A nanobody against bacterial single-stranded DNA-binding protein

The binder covered a patch of bacterial single-stranded DNA-binding protein made up of a short helix, a neighbouring strand and the loop leaving that strand. The patch offered a hydrophobic middle, exposed backbone and charged residues around the rim. All structures here were computed, and each verdict came from a prediction about the interface, with no affinity measured.

Target sequence: MNINQLVVAGRLTKDAENSQTQKGTSMSKFRLAVNDRRNDDTLFLNVLCFGKMAEALGPHLNKGLLVGVQGKLKIDDYEDKEGVKRTSVCVMADDISLGPKNGDGASKSKSSESSDESVPF

Starting nanobody: QVQLVESGGGLVRPGGSLRLSCAASGSGSEFVYMGWYRQAPGKQRELVARIFYDGVTDYADSVKGRFTISRDNAKNAVYLQMNSLKPEDTAVYYCNAISRYSVRNEYWGQGTQVTVSS

A model of the two together, with the target as the first chain:
Amino acid sequence: MNINQLVVAGRLTKDAENSQTQKGTSMSKFRLAVNDRRNDDTLFLNVLCFGKMAEALGPHLNKGLLVGVQGKLKIDDYEDKEGVKRTSVCVMADDISLGPKNGDGASKSKSSESSDESVPF
Amino acid sequence: QVQLVESGGGLVRPGGSLRLSCAASGSGSEFVYMGWYRQAPGKQRELVARIFYDGVTDYADSVKGRFTISRDNAKNAVYLQMNSLKPEDTAVYYCNAISRYSVRNEYWGQGTQVTVSS
Repeated sequence: MNINQLVVAGRLTKDAENSQTQKGTSMSKFRLAVNDRRNDDTLFLNVLCFGKMAEALGPHLNKGLLVGVQGKLKIDDYEDKEGVKRTSVCVMADDISLGPKNGDGASKSKSSESSDESVPF
Repeated sequence: QVQLVESGGGLVRPGGSLRLSCAASGSGSEFVYMGWYRQAPGKQRELVARIFYDGVTDYADSVKGRFTISRDNAKNAVYLQMNSLKPEDTAVYYCNAISRYSVRNEYWGQGTQVTVSS
């Protein structure tokens, strides 16, 4: 059984880094902040996409944009140029969804206002 | 299912103008971009112009200053105003869009013929 799938949604921490591979394939690299509402924690994930997806989206993947990413988890162990062992963790994007534009009259304008302590069920 | 329908093609003399229209219909008709590609006989399909969800436009060098892409969000439509047409603009023009909700989903119209005849 070969299953490697990850689905996350989060906001870009800065503008995507856009480049091309040596063969001219478009590449876009960005980092997502994925919030855990229950723990008030943030997970930071690097995302890499290629080809038409990178070409279509890359120039528009700007800081603060909400995206959904479906892809594969990739973990690589390597040594840096100083010989130090490192672990690289990224999501190899298979598909990307764009979230709503900021300021579109969403309900988030009230989220910073009060200490609403009730537990929803 | 999303459908893209083009109109506005035809025959025009060099230096003339045409306006292409493309309307999107069907559920999930929100896009990263909508735009136009063209394919002349014996050539590969090439980008002409596209307009992104944030209003940014992208043009092929060969049409800059002559073609203008615009969008009507209420009608979910995109328009290509083509001015100062040249014989080398002769091609089948295809409307193209990529889904906002699944960027892997790419849609194409059936194409409309533009012929610039000297």

Residues were numbered sequentially along each chain, without an antibody numbering scheme. In the starting model, the binder's CDR3 ran along the target strand from Asp94 to Leu98, hydrogen bonding through its backbone. CDR1 and CDR2 lay against the target helix from Glu55 to His60 and also reached target Leu98. All replacements were in the binder, and each mutant was made from, and compared with, the best design so far.

The mutant p.Val32Tyr ranked worse than the starting design. Val32, in CDR1, had rested against target Leu57 and Leu98, where helix and strand met. With tyrosine the complex could not be modelled with confidence, which suggested that a large phenol ring did not fit the space filled by a small branched side chain.

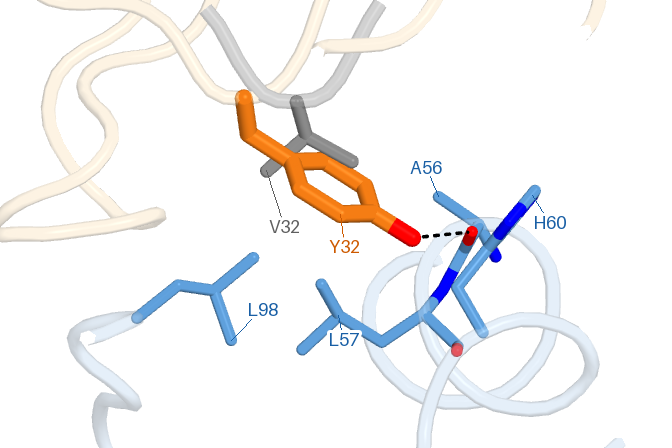
Close-up of p.Val32Tyr with target Ala56, Leu57, His60 and Leu98, showing the old side chain in gray, the new one in orange and the target's residues in blue. These views use one predicted model apiece and draw its polar contacts as dashes; the text goes by what most predictions agree on, which may be fewer bonds.

For p.Val56Ser + p.Arg100Leu, predicted affinity was lower. Val56 in CDR2 had touched target His60. Arg100 in CDR3 had lain against target Leu98, paired backbone to backbone with it and hydrogen bonded to the backbone of target Gly99. No reliable binding mode emerged, and this mutant alone could not show which replacement was responsible.

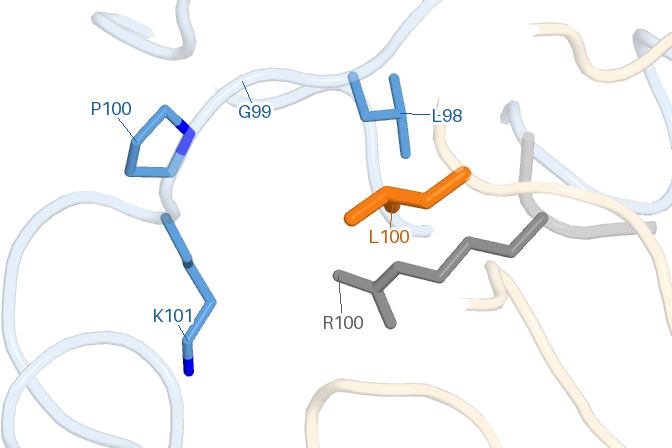
The p.Arg100Leu replacement beside target Leu98, Gly99, Pro100 and Lys101.

The pair p.Val32Tyr + p.Arg100Leu underperformed in silico, and its position on the target was uncertain. Both original side chains had leaned on target Leu98. The tyrosine had already been unfavorable by itself, and leucine at position 100 did not rescue it.

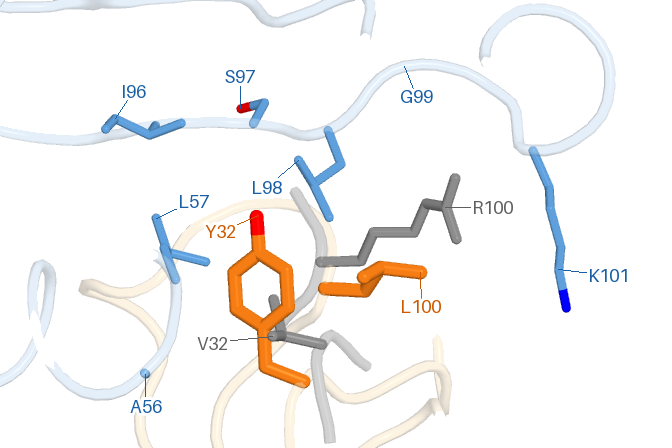
The p.Val32Tyr and p.Arg100Leu replacements with target Ala56, Leu57 and the stretch from Ile96 to Gly99.

Combining p.Arg100Leu + p.Tyr101Arg gave a predicted loss. Binder Tyr101 had used its backbone to hydrogen bond with target Ser97. The pair in effect moved the arginine one place along CDR3, but the model found no convincing arrangement, so a nearby positive charge was apparently not enough to preserve the interface.

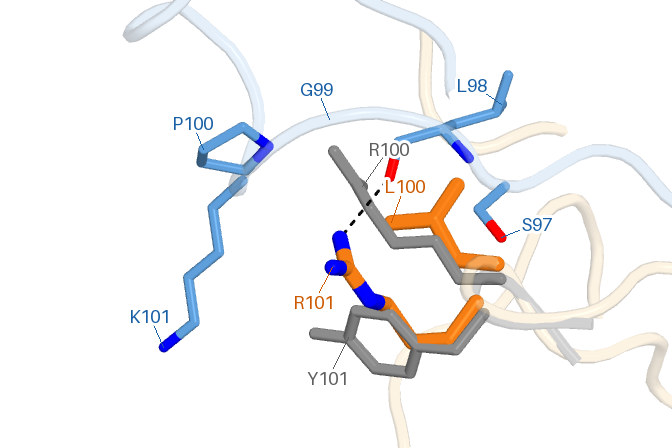
The p.Arg100Leu and p.Tyr101Arg replacements along target Ser97 to Lys101.

The mutant p.Tyr53Val + p.Arg100Leu ranked worse. The ring of Tyr53, in CDR2, had covered target Leu98 and Lys101. Valine has much less reach and may have left them exposed, but with no dependable model and Arg100 also changed, its share remained unknown.

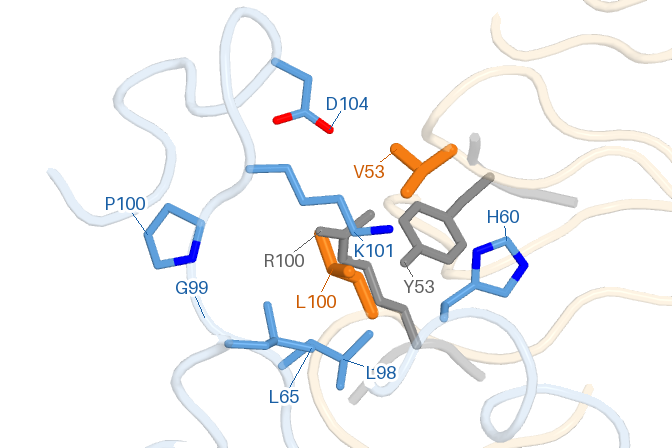
The p.Tyr53Val and p.Arg100Leu replacements near target His60, Leu65 and Leu98 to Lys101.

With p.Asp54Gln + p.Arg100Trp, predicted affinity fell. Asp54 in CDR2 had only grazed target His60 and Lys101, whereas Arg100 had been closely engaged with the end of the target strand. That made the rigid, bulky tryptophan the likelier cause, although the two were not separated and the mutant could not be placed reliably.

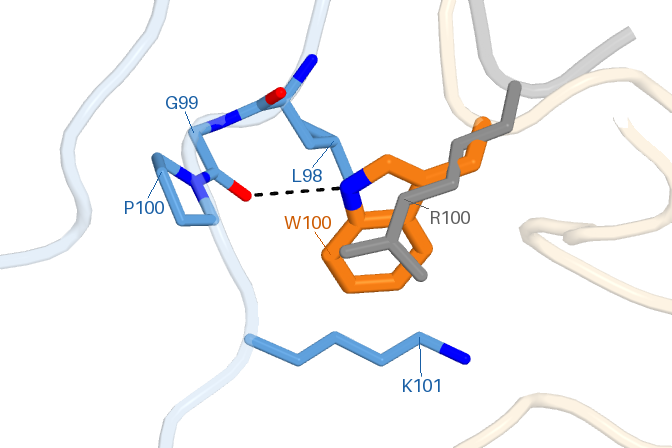
Position 100 in p.Arg100Trp, with target Leu98, Gly99, Pro100 and Lys101.

The replacements p.Phe52Glu + p.Ile98Leu underperformed in silico. Binder Phe52 in CDR2 had packed against target His60, while binder Ile98 in CDR3 had just brushed target Lys52 and Ala56. The docking became uncertain. Exchanging an aromatic ring for a carboxylate, near a helix already carrying target Glu55, was the more drastic change, but the leucine could have contributed.

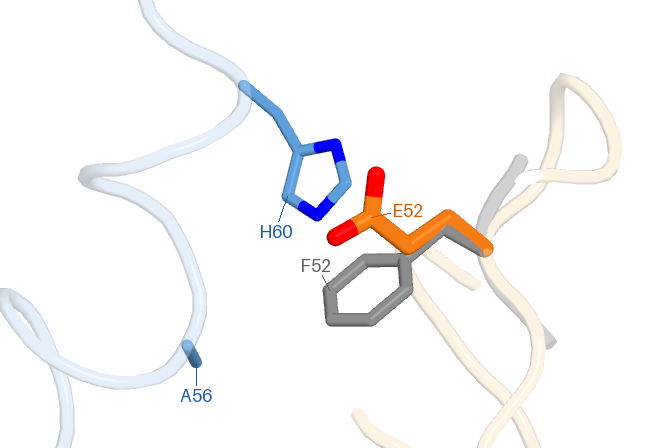
The p.Phe52Glu replacement facing target Ala56 and His60.

On its own, p.Arg100Leu produced a predicted loss, again without a trustworthy complex. Leucine could in principle keep the backbone pairing and some packing with target Leu98, but its side chain cannot donate a hydrogen bond to the backbone of target Gly99. This replacement was sufficient to lower the ranking, so the earlier mutants containing it said little about their other replacements.

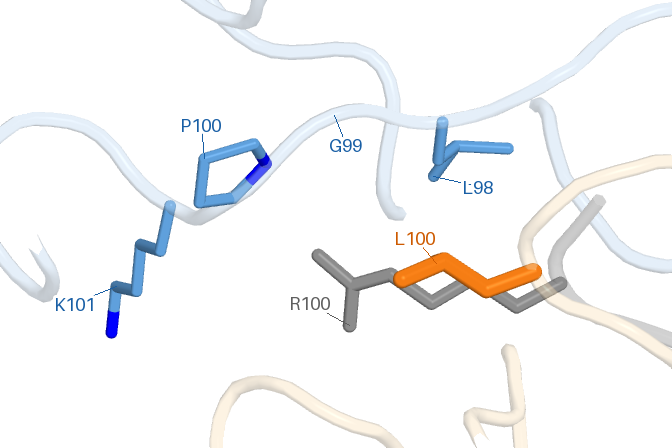
The single replacement p.Arg100Leu next to target Leu98 to Lys101.

The mutant p.Val56Ser + p.Tyr101Phe ranked better. Ser56 made less contact with target His60 than valine had, and Phe101 kept the backbone hydrogen bond to target Ser97, which did not need the tyrosine hydroxyl. Binder Arg100 gained a hydrogen bond to the backbone of target Leu98. That may have helped, though neither replacement could be credited alone. Both were carried forward in what became the best design so far.

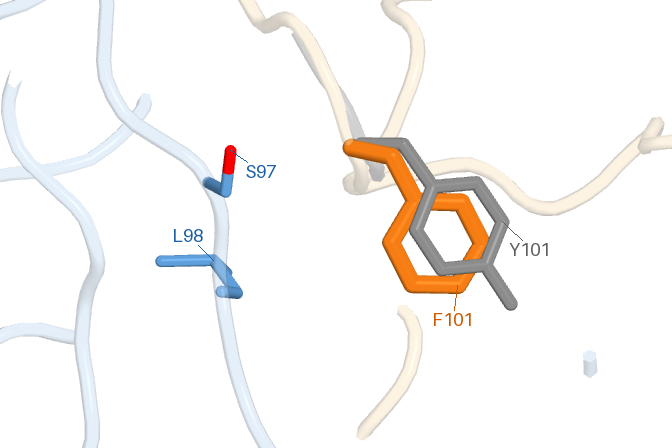
The p.Tyr101Phe replacement alongside target Ser97 and Leu98.

Made on this new background, p.Tyr53Val + p.Arg100Leu ranked far worse. Binder Tyr53 and Arg100 had both packed against target Leu98, and the arginine had hydrogen bonded to the backbone of target Leu98 and Gly99. As before, shortening both side chains left no credible binding mode.

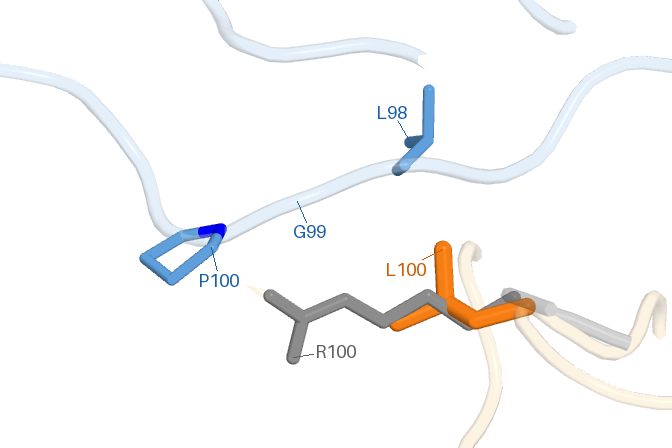
The p.Arg100Leu replacement with target Leu98, Gly99 and Pro100.

For p.Arg50Lys + p.Phe101His, predicted affinity was much lower, and the complex was poorly defined. Arg50 in CDR2 had formed a salt bridge with target Glu55. Lysine kept the charge but lacked the reach and broad hydrogen-bonding head of arginine. Histidine made position 101 more polar, though the bond to target Ser97 there had come from the backbone. Either replacement might have been responsible.

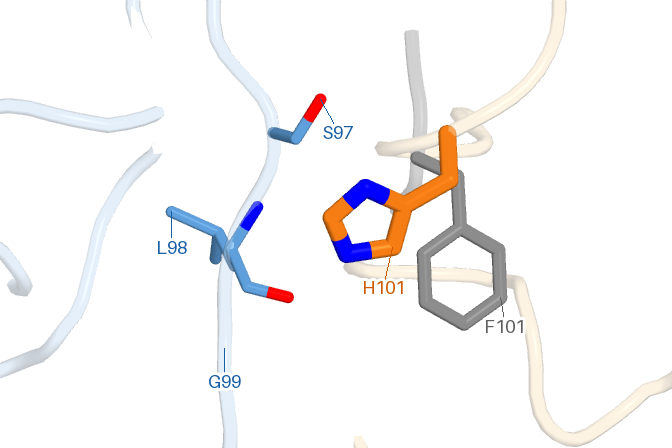
The p.Phe101His replacement near target Ser97, Leu98 and Gly99.

The pair p.Tyr33Leu + p.Arg104Lys outperformed the best design so far in silico. Leu33 in CDR1 sat against target Ala56, as tyrosine had, and Lys104 in CDR3 retained the packing and backbone hydrogen bond with target Asp95. The binder shifted on the target: its Tyr53 gained a hydrogen bond to the backbone of target Gly99, while its Asp54 lost one to target His60 and its Phe101 lost the one to target Ser97. These exchanges did not clearly explain the gain. Both replacements were kept.

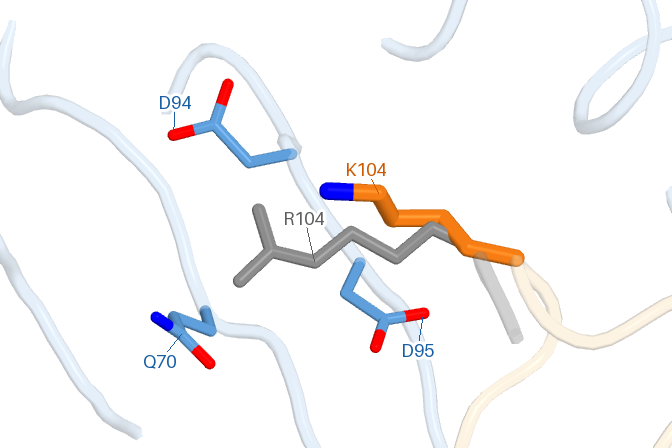
The p.Arg104Lys replacement with target Gln70, Asp94 and Asp95.

Introducing p.Tyr53Asn + p.Lys104His brought a large predicted loss, with no well-supported placement. Binder Tyr53 had packed on target Leu98 and bonded to the backbone of target Gly99, and the short, polar asparagine was unlikely to do both. Histidine at position 104 also gave up most of the positive charge beside target Asp95. The two effects could not be separated.

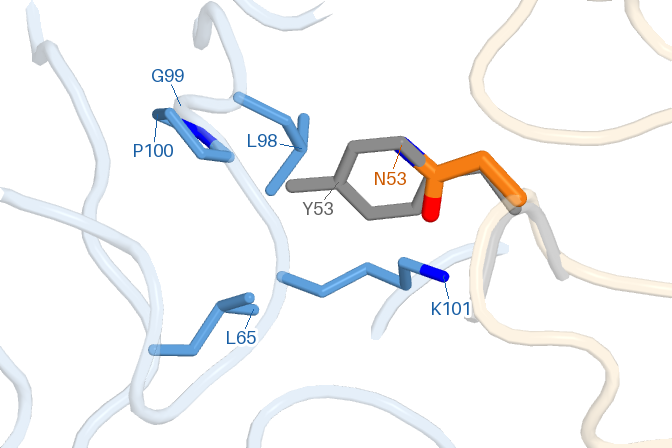
The p.Tyr53Asn replacement among target Leu65 and Leu98 to Lys101.

The mutant p.Arg100Met ranked far worse and could not be docked with confidence. Methionine is long and flexible enough to imitate the arginine stem lying on target Leu98, but it has neither the charge nor the groups that donated a hydrogen bond to that residue's backbone. Packing alone appeared insufficient here.

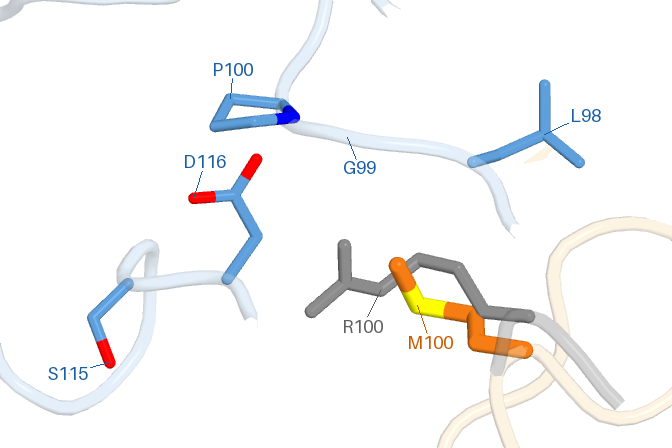
The p.Arg100Met replacement with target Leu98 to Pro100, Ser115 and Asp116.

With p.Phe52Tyr, predicted affinity dropped sharply. Binder Phe52 had rested against target His60, and the replacement added only a hydroxyl, yet the modelled interface became unreliable. The ring tip may have pointed into a snug, nonpolar space, a reading that also fitted the earlier result with glutamate.

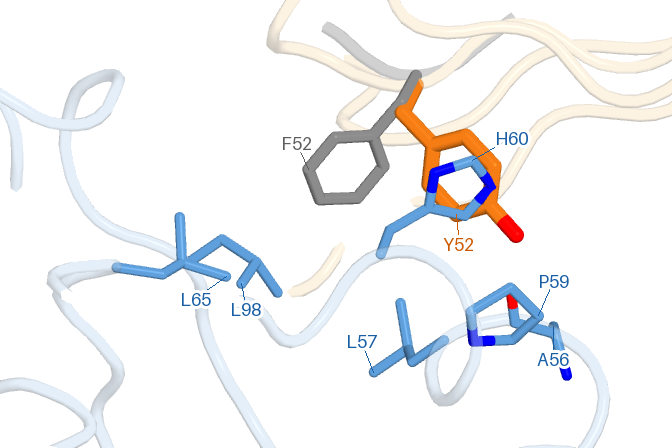
The p.Phe52Tyr replacement surrounded by target Ala56, Leu57, Pro59, His60, Leu65 and Leu98.

The replacement p.Arg100Glu underperformed by a wide margin in silico, leaving the binder's position unresolved. Where arginine had donated a hydrogen bond to the backbone of target Leu98, glutamate offered only acceptors and the opposite charge. Polarity of any kind was evidently not enough.

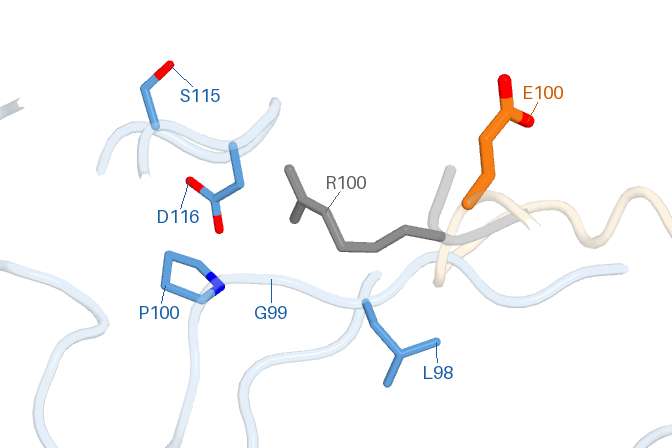
The p.Arg100Glu replacement near target Leu98 to Pro100, Ser115 and Asp116.

The combination p.Arg100Trp + p.Phe101Ser gave a large predicted loss and no dependable model. Binder Phe101 had by then made only marginal contact with target Ile96 and Ser97. Tryptophan has a hydrogen-bond donor, but on a rigid, uncharged ring that probably could not reproduce arginine's hold on target Leu98. A contribution from the serine was not excluded.

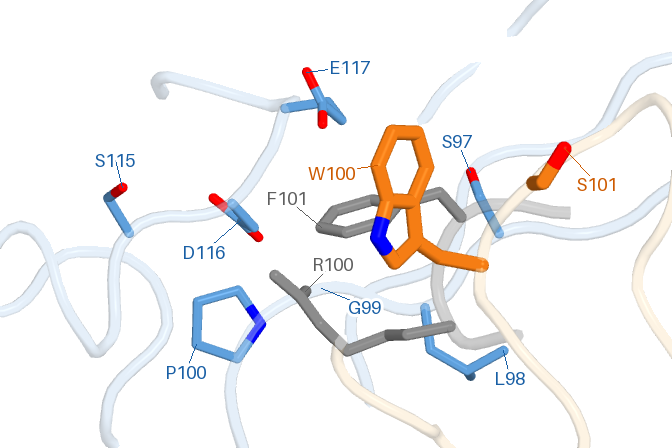
The p.Arg100Trp and p.Phe101Ser replacements with target Ser97 to Pro100 and Ser115 to Glu117.

The mutant p.Asp54Tyr ranked far better and was carried forward. Asp54 had scarcely reached target Lys101, whereas the tyrosine packed against target Leu65, Leu98 and Lys101. Binder Leu33 and Phe52 also gained contact with target Leu57, while binder Val103 lost it and binder Tyr53 lost its bond to target Gly99. The likely explanation was that the ring covered hydrophobic surface that the small, charged aspartate had left unused.

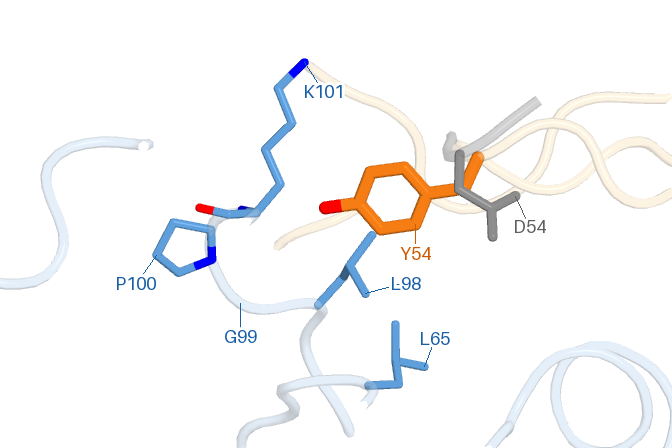
The p.Asp54Tyr replacement with target Leu65 and Leu98 to Lys101.

That mutant was the best design overall. It carried p.Tyr33Leu + p.Asp54Tyr + p.Val56Ser + p.Tyr101Phe + p.Arg104Lys, had a confidently modelled interface and ranked far better than the start.

Final nanobody: QVQLVESGGGLVRPGGSLRLSCAASGSGSEFVLMGWYRQAPGKQRELVARIFYYGSTDYADSVKGRFTISRDNAKNAVYLQMNSLKPEDTAVYYCNAISRFSVKNEYWGQGTQVTVSS

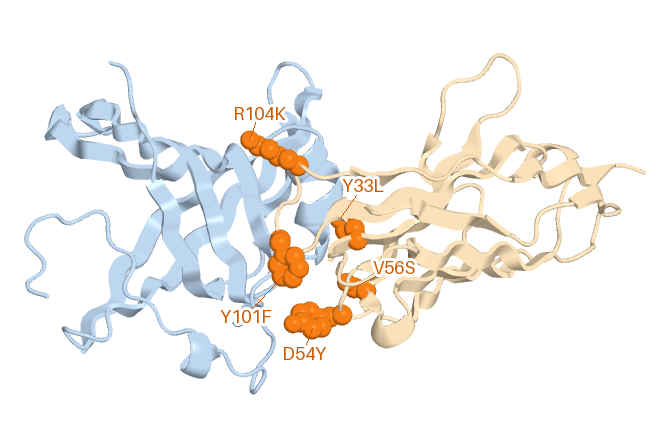
The whole final complex, with the target in pale blue, the binder in pale orange and side chains that differ from the start as orange spheres.

Taken together, the predictions favored a binder that covered the target's hydrophobic patch of Leu57, Leu65 and Leu98. This called for a compact valine at binder position 32, phenylalanine at 52 and tyrosine at 54. Tyr53 added packing on target Leu98, though it was never replaced alone. Leu33 against the target helix and Ser56, which ended up hydrogen bonded to target His60, suited the interface but were each introduced with another replacement.

Along the target strand, the predictions favored arginine at binder position 100, whose stem packed on target Leu98 while its head bonded to the backbone of target Leu98 and Gly99. Binder Ser102, Val103 and Lys104 held target Asp95 and Ile96, largely through backbone hydrogen bonds, and position 101 accommodated tyrosine or phenylalanine. At the rim, binder Arg50 and Glu106 formed salt bridges with target Glu55 and Lys52, respectively. Binder Asp58 lay near the like charge of target Glu55 and was not tested.

The clearest changes to avoid, on these predictions, were tyrosine at binder position 32 or 52 and the loss of Arg100, for which no hydrophobic, aromatic or acidic substitute tried was favored.